# Shaping a nanobody against a bacterial DUF2914 protein

The nanobody covers a patch of strands and neighboring loops on a bacterial DUF2914 domain-containing protein, where charged side chains lie among nonpolar and aromatic ones. All structures and binding effects here are computed estimates that only experiments could confirm.

Target: MRFLAHSCLFVSLLLFMPGQIMAQEGSLTVAEMSITTRIVRGNPVDSVQCISSSALHELYCFTKIAAPDDGEREIVHVWYRNDEKISRFLLPVRGTSWRTYSKKLITKGMAGDWRVDVLDSDGNLLKSTKFRLN

Starting nanobody: QVQLVETGGGLVQAGGSLRLSCAASGNTSGIYLMGWYRQAPGKQRELVAAISSLGGTEYADSVQGRFTISRDNAKNAVYLQMNSLTPEDTAVYFCNAVQASGSGHPLQIEYWGQGTQVTVSS

Folding the sequences together gives this model.
Amino acid sequence: MRFLAHSCLFVSLLLFMPGQIMAQEGSLTVAEMSITTRIVRGNPVDSVQCISSSALHELYCFTKIAAPDDGEREIVHVWYRNDEKISRFLLPVRGTSWRTYSKKLITKGMAGDWRVDVLDSDGNLLKSTKFRLN
Amino acid sequence: QVQLVETGGGLVQAGGSLRLSCAASGNTSGIYLMGWYRQAPGKQRELVAAISSLGGTEYADSVQGRFTISRDNAKNAVYLQMNSLTPEDTAVYFCNAVQASGSGHPLQIEYWGQGTQVTVSS
């Protein structure tokens, strides 16, 4: 590697410095991310950070992924509740700007501190977002 | 618009094996994920295994190492090899497929089979 998958001194330091340039050629990035109550015509209708579980039957994690070329790639949305892994969703990326989402059905007993992590196919974290479900 | 047909369920003794098959027909363009869910009496339907068109896989922790999912993209078919079966694997197994519409549009449509019974006797 030219460094940039990084166990060496310099590479490790870059991983501790958020906001550094992308470390890997051809990496995916998350251009937009939101937790939303509904998707209409390919767009999230809102962005929630805190919402009552009794007010809805489902919740979406929307992501818009930027890719370096139009090759087919894959990401994973991982949903956590109170730091416990709950669900993983394999999602395609089919172009340089691709919108995709995962859907979680909301039932009783799902209140908690939630997080969705977006991973590339190698397991690298691309972005994370949190929300509270009361 | 997409029909899923499961085969291969049945009765098997603990420690035995079964192979489930599912074929998709109809307008199959854009199917990117196929897999299996199961539902035991009185329980919620849970993911067993899924496989993407790129070969990415996901397994439930309870089946890791015992079950293997595979896919034939040309036939739009998915297979679940189930080894070392235990009575806890008894359930109705449902084939699932997720179809993504064209470039950048996040419409994702799920399809389900009718289910096939797997019964593991002790």

Numbering runs sequentially along each chain, without an antibody scheme. Mutations are always in the binder, whose loops are CDR1, CDR2 and CDR3. Each design is built from and compared with the parent, the best design so far.

## 1. CDR3 positions 103 and 106

Are Ser103 to Phe and Pro106 to Leu predicted to improve binding, or are they a liability?

Result: A liability. Ser103 rests against target Trp98, whereas the bulkier Phe finds no lasting contact. Leu106 keeps proline's contact with target Arg99 but loses target Gly42. The parent stays.

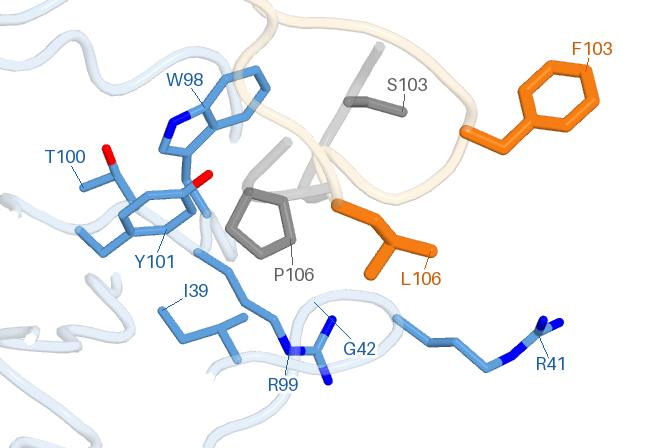
Ser103 to Phe and Pro106 to Leu near target Gly42, Trp98 and Arg99, with old side chains gray, new ones orange and target residues blue. Throughout, dashed lines are the polar contacts of just the one model drawn; the text counts only contacts that most of the models share.

## 2. CDR3 positions 100 and 108

I need a binder at least as good as the parent. Does Ala100 to Val with Gln108 to Phe clear that bar?

Result: Yes, it is predicted to surpass it. Ala100 only grazes target Pro92 and Arg94; Val packs against both and hydrogen-bonds to Arg94 through its backbone. Phe108 trades glutamine's hydrogen bonds to target Thr100 and Tyr101 for packing on target Leu91 and Tyr101.

Elsewhere, binder His105 gains target Arg41 and Gly42, while binder Ser53 loses its bond to target Glu72. Better nonpolar coverage may explain the gain. Both mutations enter the parent.

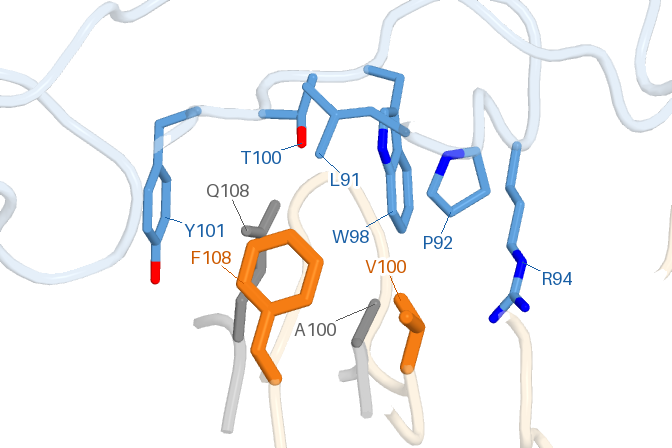
Ala100 to Val and Gln108 to Phe with target Leu91, Pro92, Arg94 and Tyr101.

## 3. CDR1 position 32 and CDR2 position 58

Do Tyr32 to His and Glu58 to Trp make the modelled association less stable?

Result: Yes, much less stable. His32 keeps tyrosine's hydrogen bond to target Glu74 and contact with target Pro92, but no longer packs against Glu74 or target Leu91. Trp58 lies on target Arg88 and Leu90, yet cannot replace glutamate's salt bridge to Arg88. Either loss could matter, and neither mutation is kept.

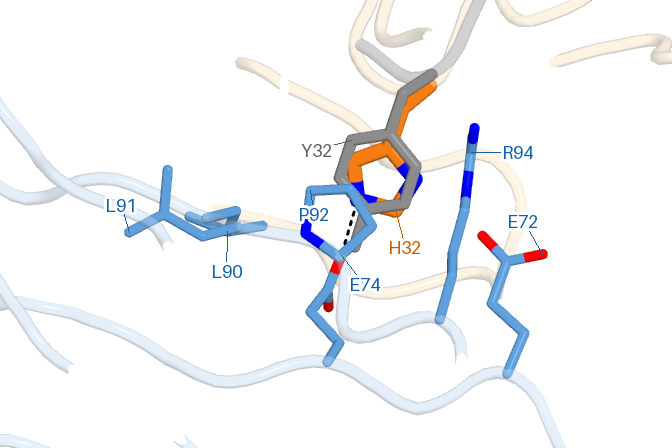
Tyr32 to His with target Glu74, Leu91 and Pro92.

## 4. CDR3 positions 102 and 108

Is Gly102 to Tyr with Phe108 to Trp predicted to strengthen or weaken binding?

Result: To weaken it. Tyr102 packs on target Trp98, which glycine hardly reaches, and Trp108 adds target Pro92. However, binder Val100 stops packing on target Arg94, and binder Gly104 loses its backbone-to-backbone bond with target Arg99, though it still bonds to that residue. The larger rings may displace the loop. The parent stays.

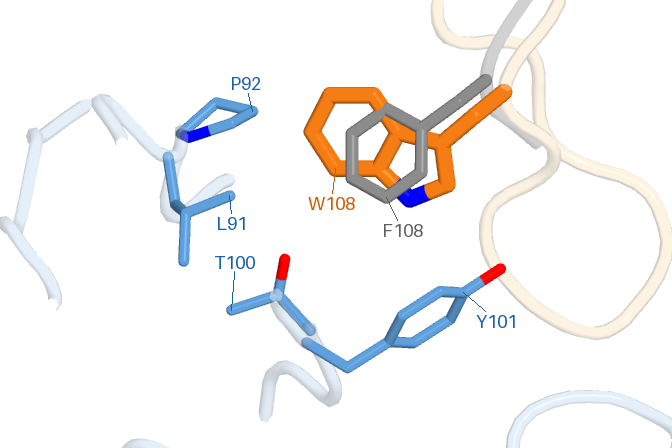
Phe108 to Trp with target Leu91, Pro92 and Tyr101.

## 5. CDR2 position 57 and CDR3 position 105

Do Thr57 to Lys and His105 to Phe reduce predicted affinity?

Result: No, it seems to increase. Phe105 keeps histidine's contacts with target Gly42 and Arg99, and exchanges target Arg41 for Ile39 and Tyr101, plausible partners for a nonpolar ring. Lys57, like threonine, only brushes target Arg88 and Leu90, so contacts reveal little about its role. Both mutations are carried forward.

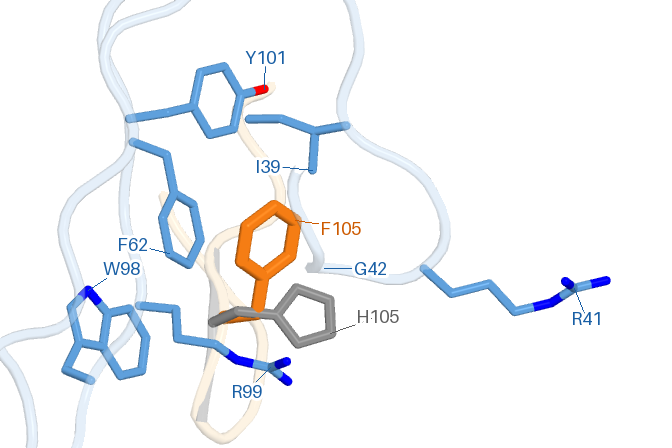
His105 to Phe with target Ile39, Arg41, Gly42, Arg99 and Tyr101.

## 6. CDR1 position 33 and CDR2 position 57

Do Leu33 to Gln and Lys57 to Met improve predicted binding?

Result: No, they make it worse. Leu33 nestles against target Leu90, a natural nonpolar pairing that polar Gln largely loses. Met57 stays as peripheral as lysine. The lost packing is the visible explanation, though removing the charge could contribute. The parent stays.

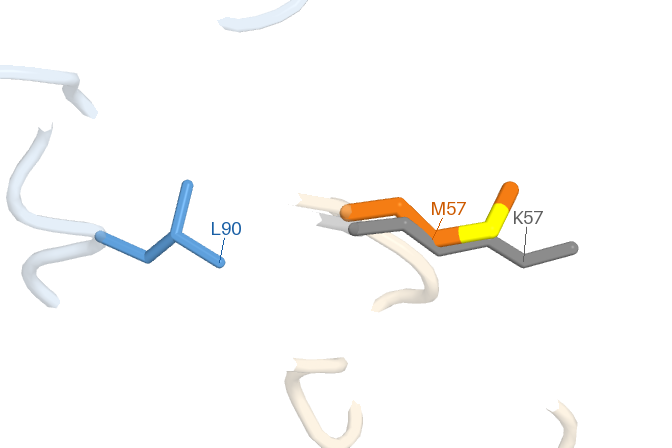
Lys57 to Met near target Leu90.

## 7. CDR2 position 58 and CDR3 position 105

Are Glu58 to Tyr and Phe105 to Arg a predicted improvement or a liability?

Result: A severe liability. Tyr58 touches target Arg88 without the salt bridge. Arg105 contacts target Arg41 and bonds to its backbone, but gives up target Ile39, Gly42, Arg99 and Tyr101. Positive charge probably suits this arginine-rich patch poorly. Neither mutation is kept.

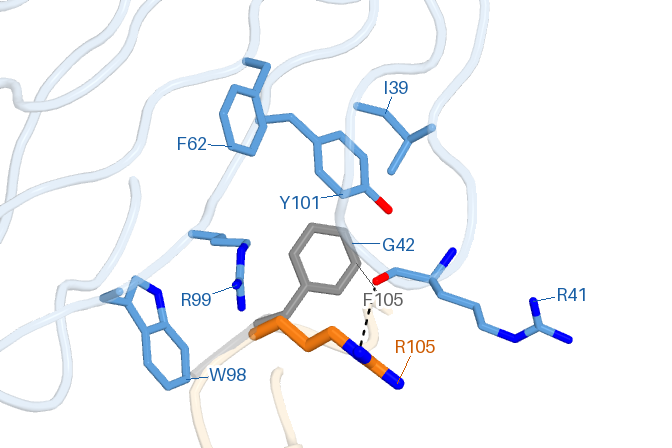
Phe105 to Arg with target Ile39, Arg41, Gly42, Arg99 and Tyr101.

## 8. CDR3 positions 106 and 108

Is Pro106 to Thr with Phe108 to Val expected to bind at least as well as the parent?

Result: No, it falls short. Pro106 packs on target Trp98 and Thr100; Thr hydrogen-bonds to both and to the backbone of target Arg99. But Val108 scarcely reaches target Tyr101, and binder Phe105 shifts from target Ile39 and Tyr101 to Arg41. The lost packing may outweigh the new bonds. The parent stays.

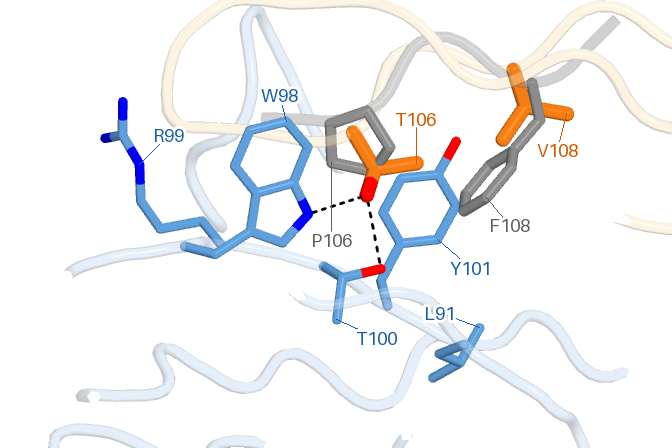
Pro106 to Thr and Phe108 to Val with target Trp98, Arg99, Thr100 and Tyr101.

## 9. CDR2 positions 56 and 58

Do Gly56 to Gln and Glu58 to Asp destabilize the modelled complex?

Result: No, stability is about the same. Gln56 packs on target Leu90, which glycine only skims. Asp58 preserves the salt bridge to target Arg88, suggesting that charge matters more than length here. With no clear gain, the parent stays.

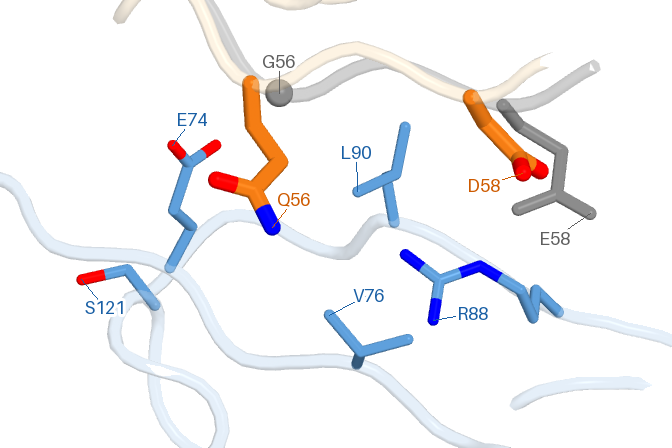
Gly56 to Gln and Glu58 to Asp with target Arg88 and Leu90.

## 10. CDR3 positions 104 and 106

Is Gly104 to Ser with Pro106 to Ala predicted to strengthen or weaken binding?

Result: To strengthen it. Ser104 keeps glycine's backbone bond with target Arg99 and adds a side-chain hydrogen bond to it. Ala106 still packs on target Trp98 and Thr100 and, having the backbone NH that proline lacks, bonds to the Arg99 backbone.

Binder Phe105 moves from target Ile39 and Tyr101 to Arg41. Thr106 made a similar backbone bond in design 8, so that bond alone does not ensure a gain. Both mutations join the parent.

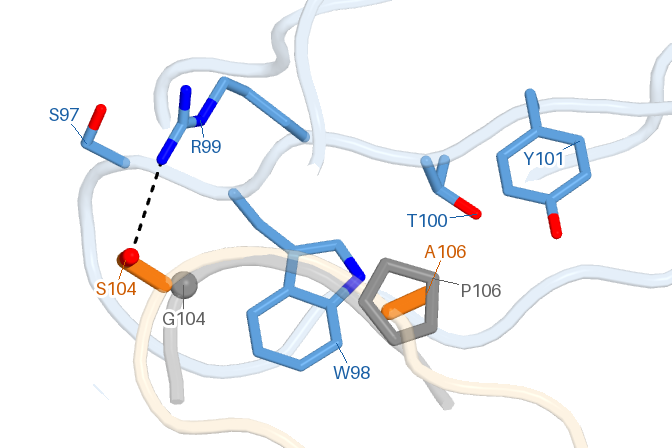
Gly104 to Ser and Pro106 to Ala with target Trp98, Arg99 and Thr100.

## 11. CDR3 positions 105 and 108

Do Phe105 to His and Phe108 to Gln reduce predicted affinity?

Result: No, it seems steady. His105 covers the same target residues as Phe: Arg41, Gly42 and Arg99. Gln108 loses target Leu91 but packs on target Tyr101 and bonds to its backbone. Both are the starting residues, which cautions against crediting the earlier gains to the phenylalanines alone. The parent stays.

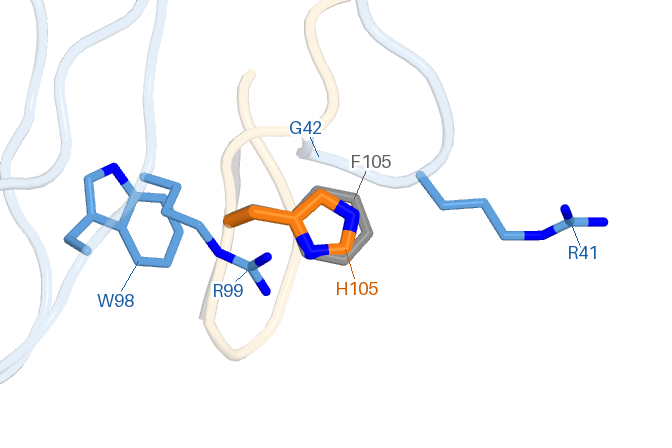
Phe105 to His with target Arg41, Gly42 and Arg99.

## 12. CDR1 positions 30 and 32

Do Gly30 to Pro and Tyr32 to Phe improve predicted binding?

Result: No, they are roughly neutral. Pro30 loses glycine's faint contact with target Arg94. Phe32 cannot hydrogen-bond to target Glu74, but still packs on it and on target Leu91 and Pro92, adding Leu90. The ring seems more important than the hydroxyl. The parent stays.

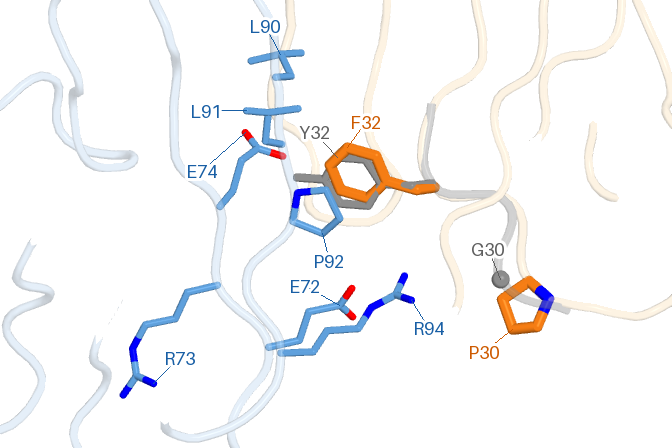
Gly30 to Pro and Tyr32 to Phe with target Glu74, Leu90, Leu91, Pro92 and Arg94.

## 13. CDR3 positions 100 and 105

Are Val100 to Leu and Phe105 to Val predicted to help binding, or are they a liability?

Result: A major liability. Leu100 reaches target Trp98 but loses valine's backbone bond to target Arg94. Val105 keeps only target Arg99, leaving Arg41 and Gly42, and binder Phe108 slips off target Leu91. All these side chains are nonpolar, so shape probably matters. Neither mutation is kept.

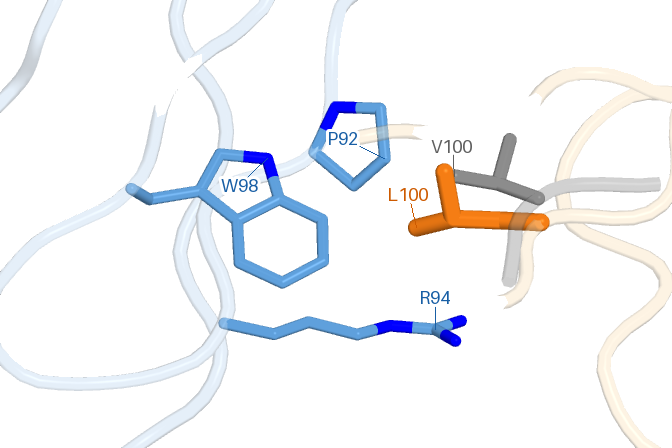
Val100 to Leu with target Pro92, Arg94 and Trp98.

## 14. CDR1 position 32 and CDR2 position 52

Does Tyr32 to Val with Ser52 to Gln at least match the parent's predicted binding?

Result: No, it falls far short. In the parent, both residues hydrogen-bond to target Glu74. The variant has no reliable modelled placement, so its contacts are unknown. Val may be too small to replace the ring, or Gln too long for serine's space. The parent stays.

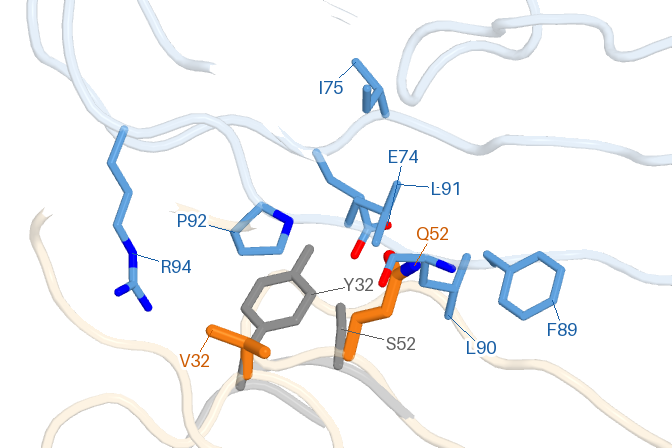
Tyr32 to Val and Ser52 to Gln, laid onto the parent's pose, near target Glu74, Leu91 and Pro92.

## 15. CDR2 position 52 and CDR3 position 105

Do Ser52 to Asp and Phe105 to Leu make the predicted association less stable?

Result: Yes, far less stable. The variant cannot be positioned with confidence, leaving only inference. Asp52 would put negative charge beside serine's partner, target Glu74, while Leu105 removes the ring lying on target Arg41, Gly42 and Arg99. Neither mutation is kept.

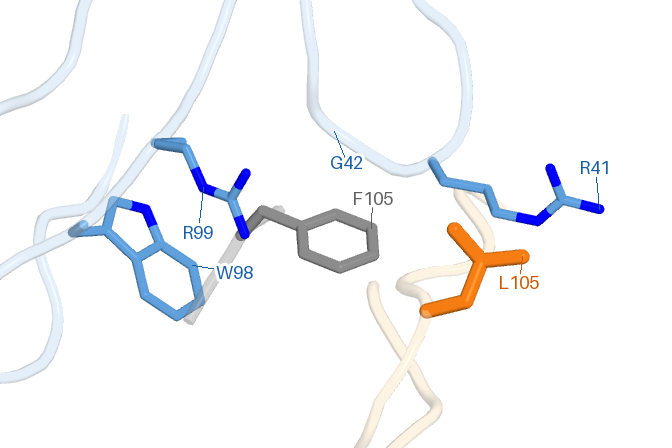
Phe105 to Leu, laid onto the parent's pose, near target Arg41, Gly42 and Arg99.

## 16. CDR2 positions 52 and 58

Is Ser52 to Arg with Glu58 to Gln predicted to strengthen or weaken binding?

Result: To weaken it greatly. Arg52 replaces serine's hydrogen bond with a salt bridge to target Glu74 and touches target Leu90, but neutral Gln58 loses the bridge to target Arg88. Binder Tyr32 also leaves target Leu91, and binder Val100 stops packing on target Arg94, perhaps because arginine's bulk shifts the interface. The parent stays.

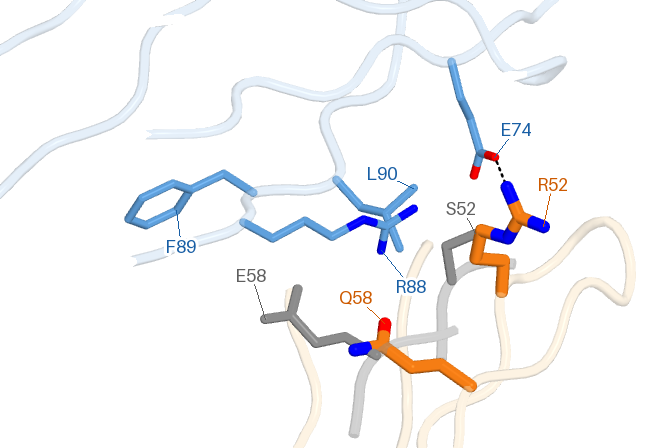
Ser52 to Arg and Glu58 to Gln with target Glu74, Arg88 and Leu90.

## 17. CDR1 position 32 and CDR2 position 56

Do Tyr32 to Lys and Gly56 to Ser reduce predicted affinity?

Result: Yes, it seems to fall sharply. No trustworthy pose emerges. Gly56 hardly meets the target, and design 9 tolerates Gln there, so the likelier cause is losing the ring that covers target Glu74, Leu91 and Pro92. The parent stays.

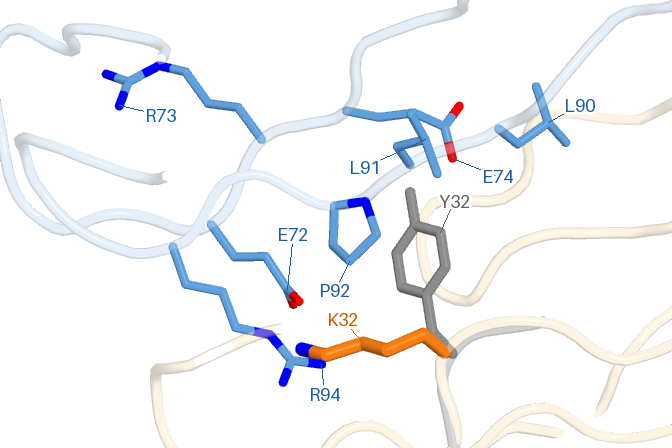
Tyr32 to Lys, laid onto the parent's pose, near target Glu74, Leu91 and Pro92.

## What does this target want from a binder?

Design 10 is the best overall, carrying Thr57 to Lys, Ala100 to Val, Gly104 to Ser, His105 to Phe, Pro106 to Ala and Gln108 to Phe. Its interface is confidently modelled, and its predicted binding is far better than the starting nanobody's.

Final nanobody: QVQLVETGGGLVQAGGSLRLSCAASGNTSGIYLMGWYRQAPGKQRELVAAISSLGGKEYADSVQGRFTISRDNAKNAVYLQMNSLTPEDTAVYFCNAVQVSGSSFALFIEYWGQGTQVTVSS

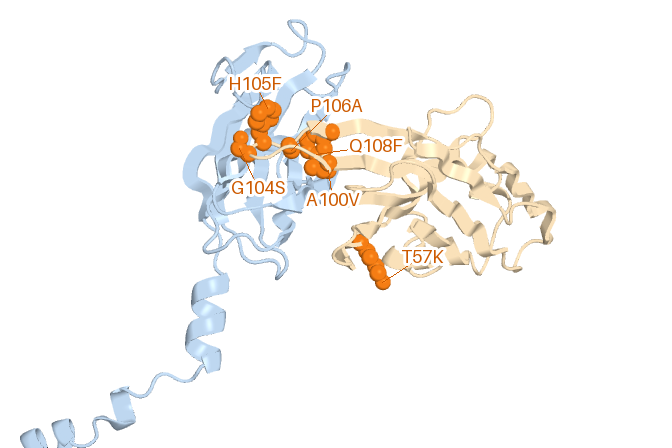
The final complex, with the target pale blue, the binder pale orange and side chains that differ from the start as orange spheres.

Because mutations come in pairs, preferences at single positions are inferences. In CDR1, the predictions favor Tyr or Phe at 32, over target Leu91 and Pro92, and nonpolar Leu33 against target Leu90. In CDR2, they favor small, neutral Ser52 beside target Glu74 and an acid at 58 facing target Arg88. Binder Leu54, never varied, packs along target Glu72, Arg73 and Glu74.

In CDR3, they favor compact Val100 against target Pro92 and Arg94, with small Ser104 and Ala106 bonding to target Arg99. Position 105 suits a ring, Phe or His, and 108 suits Phe or Gln against target Tyr101.

The predictions argue against losing the acid at 58, replacing the rings at 32 or 105 with aliphatic or charged side chains, enlarging or charging 52, and crowding CDR3 with extra bulk.